The target was a winged helix-turn-helix domain-containing protein from Arcobacteraceae, and the sequence shown may be one domain of it.

Target sequence: MEGITLKIKITEEEQNVLLIKANKLDLTVEEYINKLIDLDVNSTVELNNGYIYNKHLNKLFDVNEREIPLTKTENKLLRLLVENINSLVTLETIHEIVWKGKNMSRFTLRNKVKDLRDKTFYELIKNHSNLGYSINS

Starting binder, a 79-residue minibinder: SKEEAAKEWKKIMKELIAEYKDEDDDDEKEDLVNLANQVAIAMISIASREDKEEIIALMRAESPRLNRPADILEKYKNQ

This is the structural model for those sequences.
Amino acid sequence: MEGITLKIKITEEEQNVLLIKANKLDLTVEEYINKLIDLDVNSTVELNNGYIYNKHLNKLFDVNEREIPLTKTENKLLRLLVENINSLVTLETIHEIVWKGKNMSRFTLRNKVKDLRDKTFYELIKNHSNLGYSINS
Amino acid sequence: SKEEAAKEWKKIMKELIAEYKDEDDDDEKEDLVNLANQVAIAMISIASREDKEEIIALMRAESPRLNRPADILEKYKNQ
């Protein structure tokens, strides 16, 4: 099954830049543009209420496309939940991936969840009492 | 109960100190200090003098930055 064909207008300067970049990868300009589209589509996760997480940039954006700053631990936690969207992420997995197996207090984890909710909205993250957390969309 | 809450807050503070010891990132360390400040405030009216003294010693031994929550507990040690 083939997708759809789109016509786009680009400037001569844009065409020259895209040609150089595509040639480095042994791609046509069309193939290179398709690669960029796939990267963007696969990197962007919509998180209800207009929030967007971009997995390529490791950044959270609000409804106005403004970056919402996160601490390193907040970002690691959010990224992990987004990568497993609609699935439970266990406390064990959070400990291994986000805390790298180092000391993790449940108090700190609850506060990182609270911070993420404060920066977005309460229902973004569901608490699974003593089991872990999830993001549902 | 008050005794159960005191035991839990002491446990939480010890966990924060251990987490601080493991942390390499300066900004994350500051977040841990801020959490320790909050826990110190919660301990004021609940924790025994002996528990406060134990936690103060652990904090001061770990880092000058943990003097901030330690100073909170010290000020209200007899409360």

None of the binders described here was made or tested in the laboratory; the structures, and every effect on binding, are computed predictions.

### Trial 1: E28D

The first substitution, E28D, was made in the starting binder, which served as the initial reference. Glu28, on the binder's second helix, hydrogen-bonded to target Thr71 and Thr73 and to the backbone of Lys72 and Thr73. It also lay against Thr73 and formed a salt bridge with Lys112.

The complex formed by the target and the binder bearing E28D was predicted to be tighter than with the reference, and E28D was kept. Asp28 retained all of these contacts except the hydrogen bond to the Lys72 backbone. Elsewhere, binder Asp27 gained contact with Thr71, while Glu19 lost a hydrogen bond to Trp99, Leu35 lost contact with Thr108, and Asp31 came near the like-charged Glu74. The shorter acid evidently preserved the negative charge facing Lys112, but the contacts do not show why it was preferred.

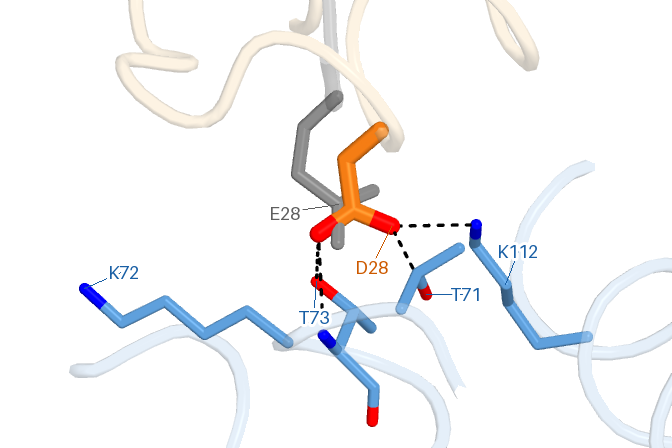
Close-up of E28D, with the old side chain in gray, the new one in orange, and target residues Thr71, Lys72, Thr73 and Lys112 in blue. Only one of the repeated predictions is pictured each time, with dashes for its possible hydrogen bonds; some don't hold up in repeat predictions, and the text doesn't count them.

### Trial 2: E19L

The reference now carried E28D. Glu19, on the first helix, lay against target Asn103, Met104, Ser105 and Thr108. It hydrogen-bonded to Ser105 and Thr108 and to the backbone of Ser105. E19L replaced this charged side chain with a hydrophobic one of similar size.

The E19L variant's engagement with the target was predicted to fade severely, and the reference was retained. The variant could not be placed reliably on the target, so its new contacts are unknown. A likely reason is that leucine cannot form the hydrogen bonds that glutamate made in this polar surrounding.

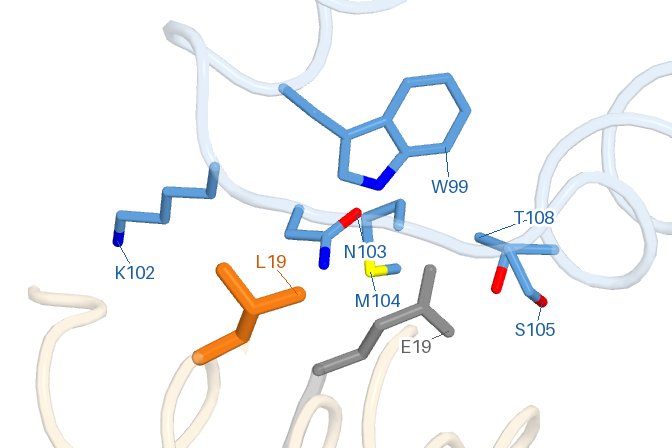
Close-up of E19L with target residues Trp99, Lys102, Asn103, Met104, Ser105 and Thr108.

### Trial 3: D22E, D25E and L35I

Three substitutions were made together in the same reference: D22E, D25E and L35I. Asp22, on helix 1, lay against target Lys102 and Asn103 and hydrogen-bonded to both the side chain and the backbone of Asn103. Asp25, in the loop between the helices, rested against Lys72. Leu35, on helix 2, contacted Phe107 and Asn111.

Effect on predicted affinity, D22E with D25E and L35I: strongly detrimental. The reference was unchanged, and no dependable placement was obtained from which to read new contacts. All three substitutions conserved charge or hydrophobicity, so a change in side-chain length or shape may have mattered. The trial cannot show which of them was responsible.

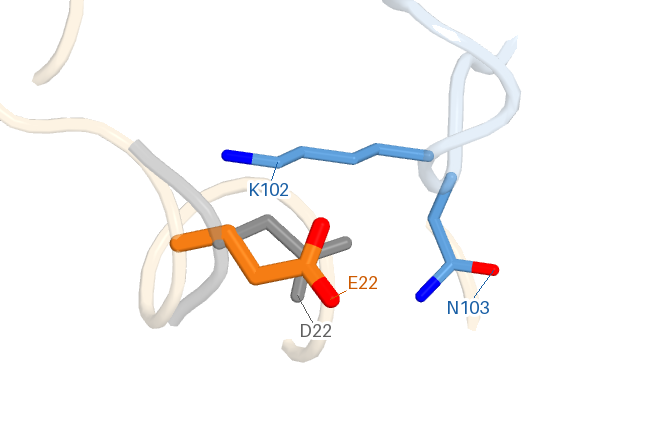
Close-up of D22E with target residues Lys102 and Asn103.

### Trial 4: E15N

E15N was introduced into the same reference. Glu15, on helix 1, had a single target contact, lying against Ser105. Asparagine is shorter and polar but uncharged.

Summary line: E15N and predicted binding to the target. Direction: downward, by a large step. The reference stood. The model gave no trustworthy position for Asn15 at the interface. The one contact recorded for Glu15 does not account for so large a predicted loss, and the cause remains open.

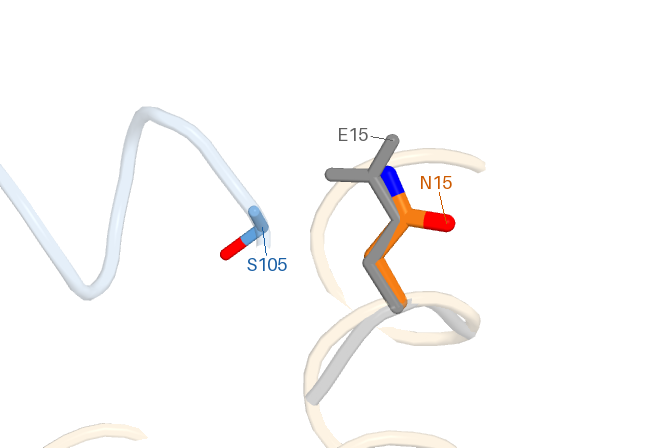
Close-up of E15N, with the variant laid onto the earlier design's pose, and target residue Ser105.

### Trial 5: D24Y

D24Y, again in the E28D reference, changed a residue in the loop between the helices. Asp24 made only a marginal approach to target Lys72. Tyrosine brought a large aromatic side chain and removed the negative charge.

Variant D24Y was annotated as affinity-lowering, with a large predicted effect, and was not retained. Its position on the target was too uncertain to define new contacts. Losing a negative charge close to a lysine is a plausible contributor, as is the added bulk, but the slight original contact leaves the size of the effect largely unexplained.

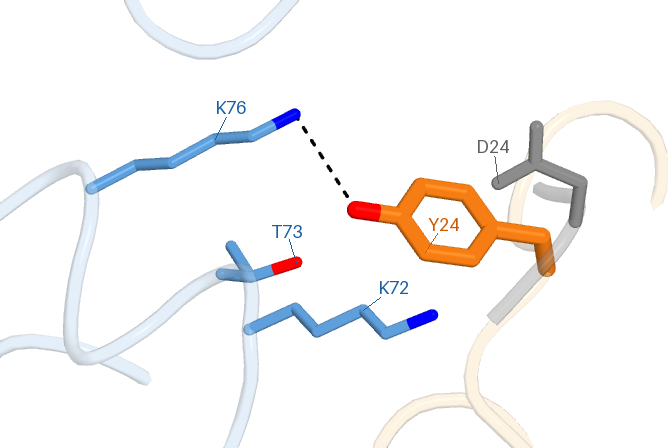
Close-up of D24Y with target residues Lys72, Thr73 and Lys76.

### Trial 6: D28S

This trial returned to position 28, with D28S in the same reference. Asp28 hydrogen-bonded to target Thr71 and Thr73 and to the backbone of Thr73, lay against Thr73, and formed a salt bridge with Lys112. Serine is smaller and can still hydrogen-bond, but it carries no charge.

The complex formed by the target and the binder bearing D28S was predicted to be far looser than with the reference, which therefore remained in place. No reliable arrangement of Ser28 against the target emerged. The likeliest reason is the loss of the negative charge that had paired with Lys112.

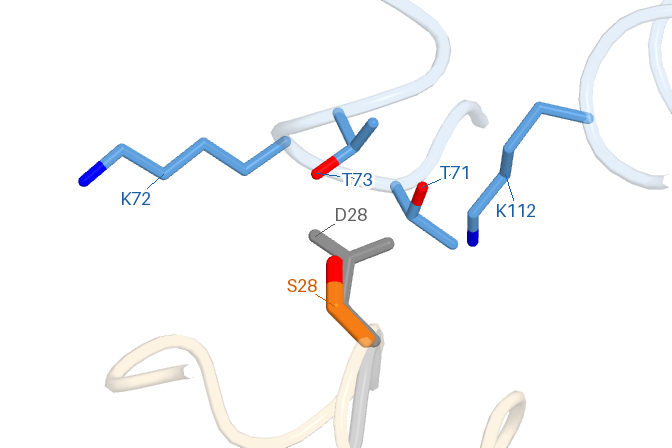
Close-up of D28S, with the variant laid onto the earlier design's pose, and target residues Thr71, Lys72, Thr73 and Lys112.

### Trial 7: K77P

K77P was made in the same reference, in the loop near the binder's C-terminal end. Lys77 had no stable contact with the target. Proline removed its positive charge and its long, flexible side chain.

The K77P variant's engagement with the target was predicted to remain steady, and the substitution was not adopted. Pro77 likewise made no stable contact. The result is consistent with a position lying away from the interface.

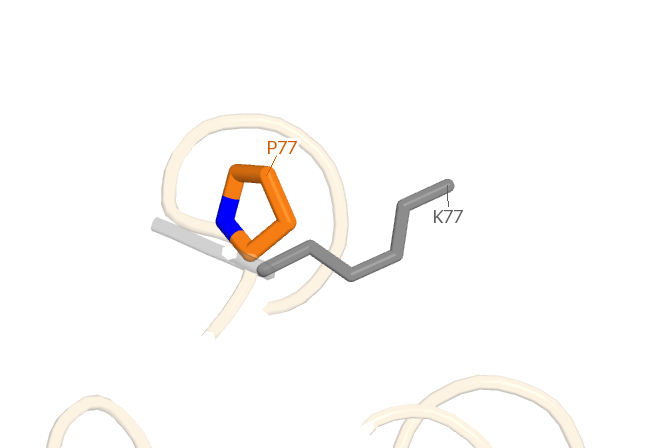
Close-up of K77P, with no target residue close enough to be drawn.

### Trial 8: D28T

D28T tested another small, neutral side chain at position 28 in the unchanged reference. The residue replaced was the same Asp28, with its hydrogen bonds to target Thr71, Thr73 and the Thr73 backbone, and its salt bridge with Lys112. Threonine offers a hydroxyl group, as serine does, plus a methyl group.

Effect on predicted affinity, D28T: strongly detrimental. The reference did not change. Once more, the variant's placement was too doubtful to yield contacts. As with D28S, a hydroxyl group probably could not substitute for the acid's charge opposite Lys112.

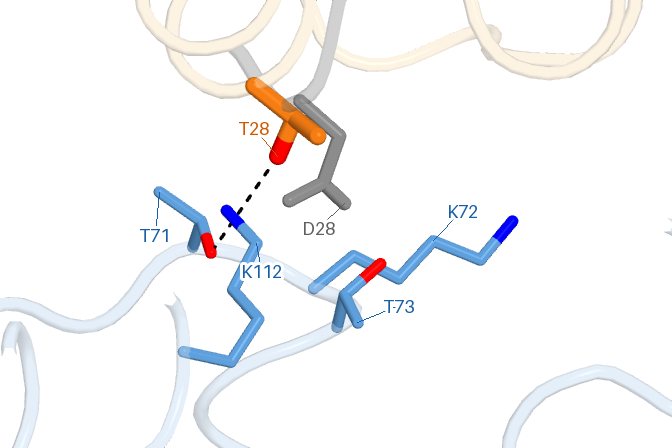
Close-up of D28T with target residues Thr71, Lys72, Thr73 and Lys112.

### Trial 9: I12L

I12L, in the same reference, exchanged one hydrophobic side chain for another of equal size but different branching. Ile12, on helix 1, lay against target Phe107.

Summary line: I12L and predicted binding to the target. Direction: downward. The substitution was not kept. Leu12 still touched Phe107, but the neighboring binder residue Trp9 lost its own contact with that ring. The altered shape at position 12 may have disturbed how the binder's hydrophobic side chains grouped around Phe107.

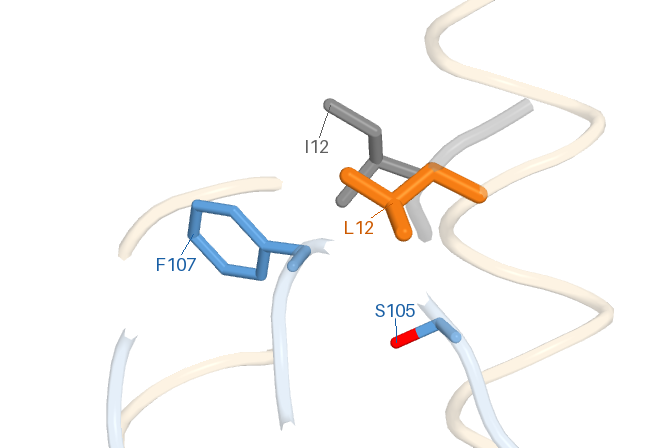
Close-up of I12L with target residues Ser105 and Phe107.

### Trial 10: M13G

M13G was made in the reference still carrying only E28D. Met13, on helix 1, had no stable contact with the target. Glycine removed the side chain entirely.

Variant M13G was annotated as affinity-enhancing in the predictions, and the substitution joined E28D in the reference. Gly13 made no stable target contact either. Elsewhere, Leu35 gained contact with Thr108 and Val39 lost contact with Phe107. These small exchanges do not explain the gain, which is all the less expected because glycine generally destabilizes helices.

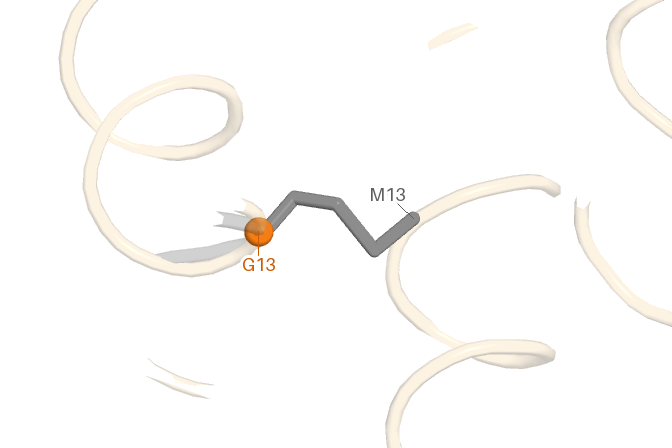
Close-up of M13G, with no target residue close enough to be drawn.

### Trial 11: L16I, E23Q and L35N

Three substitutions were added together to the reference bearing E28D and M13G: L16I, E23Q and L35N. Leu16, on helix 1, lay against target Phe107. Glu23, in the loop, only grazed Thr73. Leu35, on helix 2, contacted Phe107, Thr108 and Asn111.

The complex formed by the target and the binder bearing all three was predicted to be tighter than with the reference, and all three were retained. Ile16 and Gln23 kept their predecessors' contacts. Asn35 still lay against Phe107 and Asn111 and now hydrogen-bonded to Thr108 and Asn111. Binder Leu32 gained contact with Thr108 and Gln38 with Phe107, while Glu19 lost a hydrogen bond to Ser105. The new polar contacts of Asn35 may have helped, but this trial does not separate the three contributions.

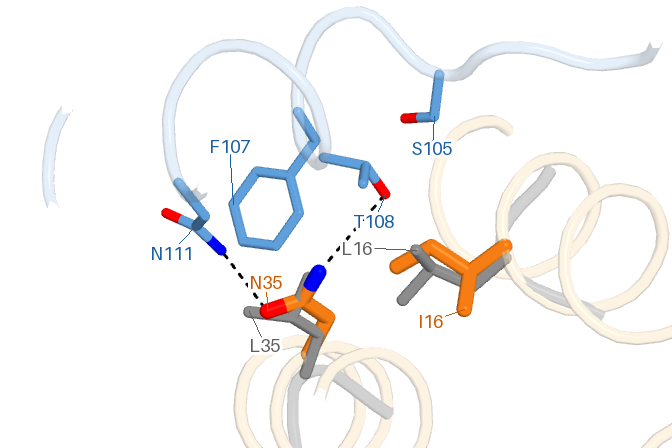
Close-up of L35N and L16I with target residues Ser105, Phe107, Thr108 and Asn111.

### Trial 12: I12M

The reference now carried E28D, M13G, L16I, E23Q and L35N. I12M replaced Ile12, which lay against target Phe107, with a longer, more flexible hydrophobic residue.

The I12M variant's engagement with the target was predicted to fade severely, and the reference was retained. Met12 still contacted Phe107, so the listed contacts do not explain the drop. Methionine's different shape and flexibility may have suited the site poorly.

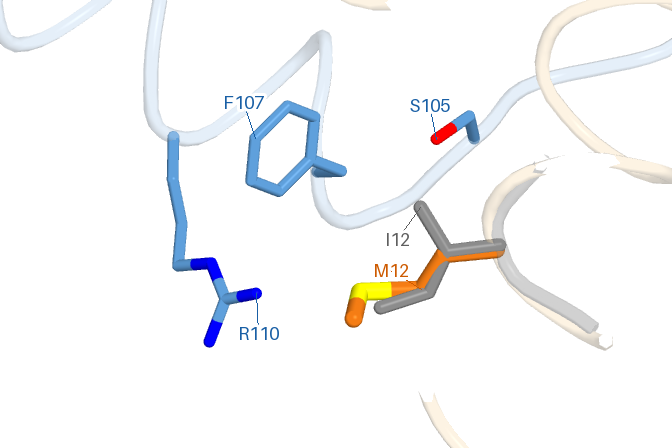
Close-up of I12M with target residues Ser105, Phe107 and Arg110.

### Trial 13: I12E, D25T and D27F

I12E, D25T and D27F were combined in the same reference. Ile12 lay against target Phe107, Asp25 against Lys72, and Asp27, at the start of helix 2, against Thr71.

Effect on predicted affinity, I12E with D25T and D27F: strongly detrimental. None was adopted, and no credible set of new contacts was available. Placing a charged glutamate where isoleucine had met an aromatic ring is a likely liability, but the loss of two acidic residues accompanied it, and the effects cannot be separated.

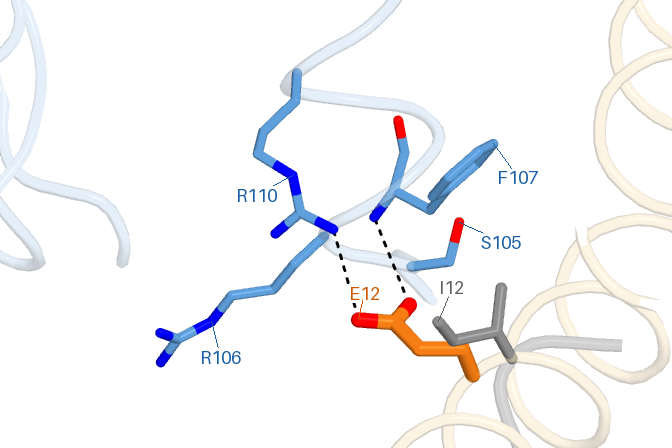
Close-up of I12E with target residues Ser105, Arg106, Phe107 and Arg110.

### Trial 14: I12F, E19L and Q38H

I12F, E19L and Q38H were made together in the same reference. Ile12 and Gln38 each contacted target Phe107. Glu19 lay against Trp99, Asn103 and Thr108, and hydrogen-bonded to Trp99, Thr108 and the backbone of Ser105.

Summary line: I12F, E19L and Q38H, and predicted binding to the target. Direction: downward, by a large step. The reference stood, and the variant's contacts could not be determined with any assurance. E19L alone had a similarly large predicted cost in Trial 2, so the loss of glutamate's hydrogen bonds probably contributed. The separate effects of I12F and Q38H remain unknown.

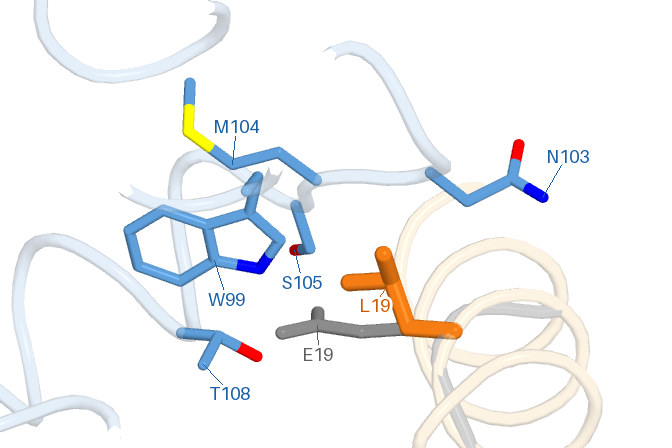
Close-up of E19L, with the variant laid onto the earlier design's pose, and target residues Trp99, Asn103, Met104, Ser105 and Thr108.

### Trial 15: N35V

N35V, made alone in the same reference, replaced the asparagine introduced in Trial 11. Asn35 lay against target Phe107 and Asn111 and hydrogen-bonded to Thr108 and Asn111.

Variant N35V was annotated as affinity-lowering in the predictions, and Asn35 was kept. Val35 preserved the contacts with Phe107 and Asn111 but lost both hydrogen bonds. Val39 gained contact with Phe107 as Ile16 lost it. Valine's inability to hydrogen-bond through its side chain is the likely reason.

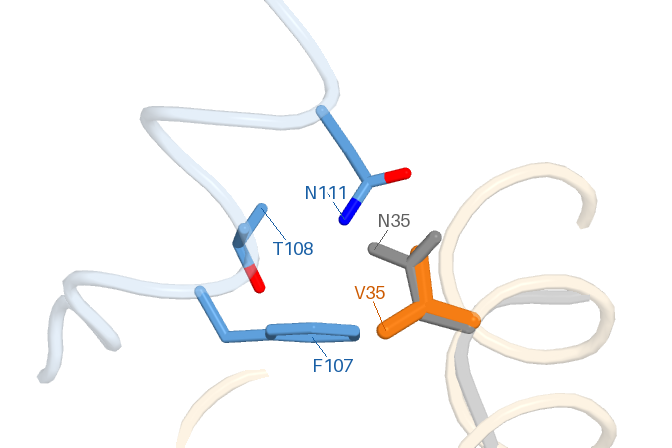
Close-up of N35V with target residues Phe107, Thr108 and Asn111.

### Trial 16: D25Y

D25Y was made in the same reference. Asp25, in the loop, lay against target Lys72. Tyrosine replaced a small acid with a large, neutral aromatic residue.

The complex formed by the target and the binder bearing D25Y was predicted to be no different from that with the reference, and the substitution was not adopted. Tyr25 also lay against Lys72, although neighboring Asp24 lost its salt bridge with that lysine. The retained contact may have offset the lost charge pairing.

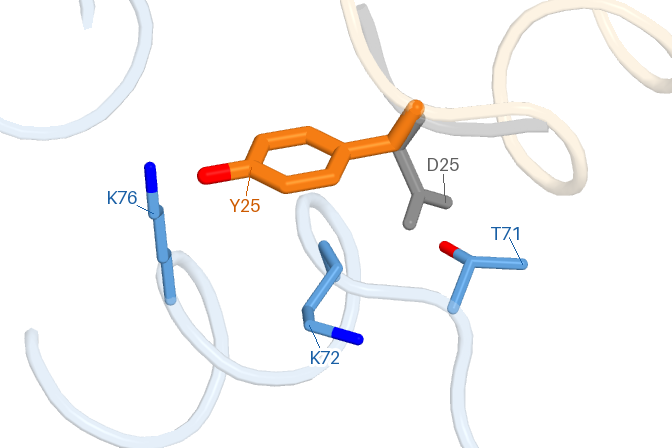
Close-up of D25Y with target residues Thr71, Lys72 and Lys76.

### Trial 17: D28N, N35D and Q38E

D28N, N35D and Q38E were combined in the same reference. Asp28 held its hydrogen bonds to target Thr71, Thr73 and the Thr73 backbone, and its salt bridge with Lys112. Asn35 hydrogen-bonded to Thr108 and Asn111, and Gln38 contacted Phe107.

The triple variant's engagement with the target was predicted to fade severely, and the reference was retained. Asn28 kept the hydrogen bonds to Thr71 and Thr73 but lost its other contacts, including the salt bridge. Asp35 lost its hydrogen bond to Thr108, and Glu38 gained one to Asn111. Loss of charge at position 28 is a likely contributor, in keeping with D28S and D28T, but N35D and Q38E were not isolated.

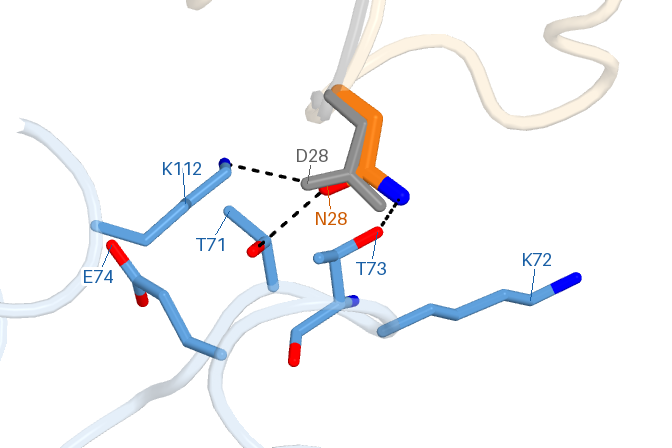
Close-up of D28N with target residues Thr71, Lys72, Thr73, Glu74 and Lys112.

### Trial 18: I16L

I16L, in the same reference, restored the leucine originally present at this position. Ile16, on helix 1, lay against target Phe107.

Effect on predicted affinity, I16L: none expected. The reference was unchanged. Leu16 maintained the contact with Phe107, although Asn35 lost its hydrogen bond to Thr108. Either hydrophobic side chain appeared able to cover the ring.

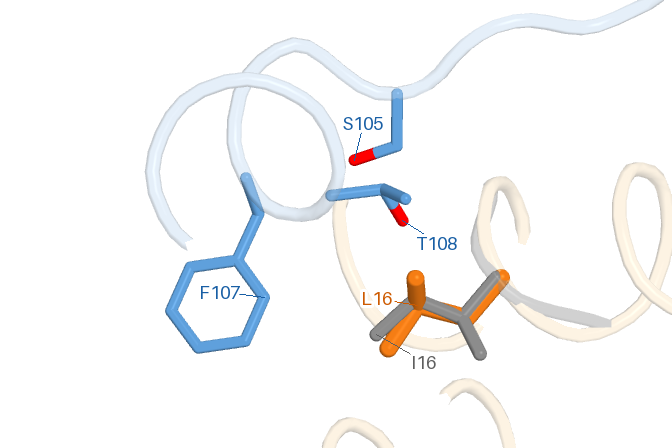
Close-up of I16L with target residues Ser105, Phe107 and Thr108.

### Final design

The best design overall was the reference established in Trial 11, carrying E28D, M13G, L16I, E23Q and L35N. It was predicted to bind far better than the starting binder.

Final binder: SKEEAAKEWKKIGKEIIAEYKDQDDDDDKEDLVNNANQVAIAMISIASREDKEEIIALMRAESPRLNRPADILEKYKNQ

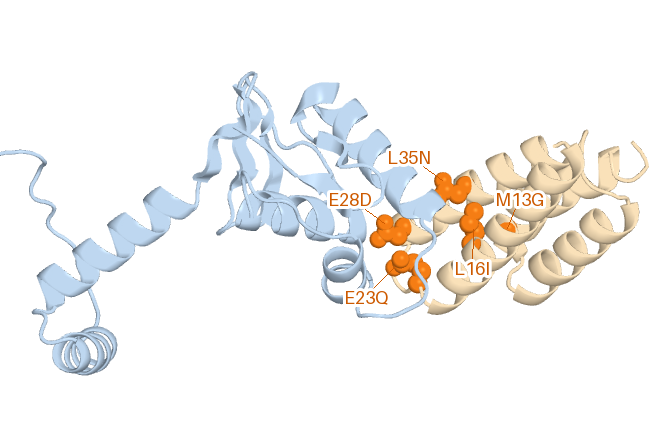
The whole final complex, with the target in pale blue, the binder in pale orange, and the side chains that differ from the start as orange spheres.

### What this target wants from a binder

The predictions favor a hydrophobic cluster over target Phe107, supplied by binder positions 9, 12 and 16. Position 12 was the most exacting: isoleucine was preferred to leucine and strongly preferred to methionine, although both still reached the ring. Position 16 tolerated either isoleucine or leucine.

Around this cluster, the predictions favor polar and acidic side chains. At position 28, aspartate was preferred to glutamate, and neutral serine and threonine were heavily disfavored; asparagine also failed, though only in combination. A short acid facing Lys112 and the Thr71–Thr73 stretch is therefore the choice best supported. Glutamate at position 19 suits the hydrogen-bonding surface formed by Trp99, Ser105 and Thr108, where leucine should be avoided. Asparagine at position 35 was preferred to valine, consistent with its hydrogen bonds to Thr108 and Asn111.

Acidic residues also suit the part of the binder facing Lys72 and Lys102, but not uniformly. Aspartate at position 24 was strongly preferred to tyrosine, whereas position 25 accepted tyrosine. Asp22 is best left in place, since its only replacement failed alongside two others. Glu15 also merits keeping, although its single contact does not explain why.

Two results call for caution. M13G was favored without a visible cause at the interface, and E23Q was never tested alone. Position 77, remote from the target, appears to offer little leverage.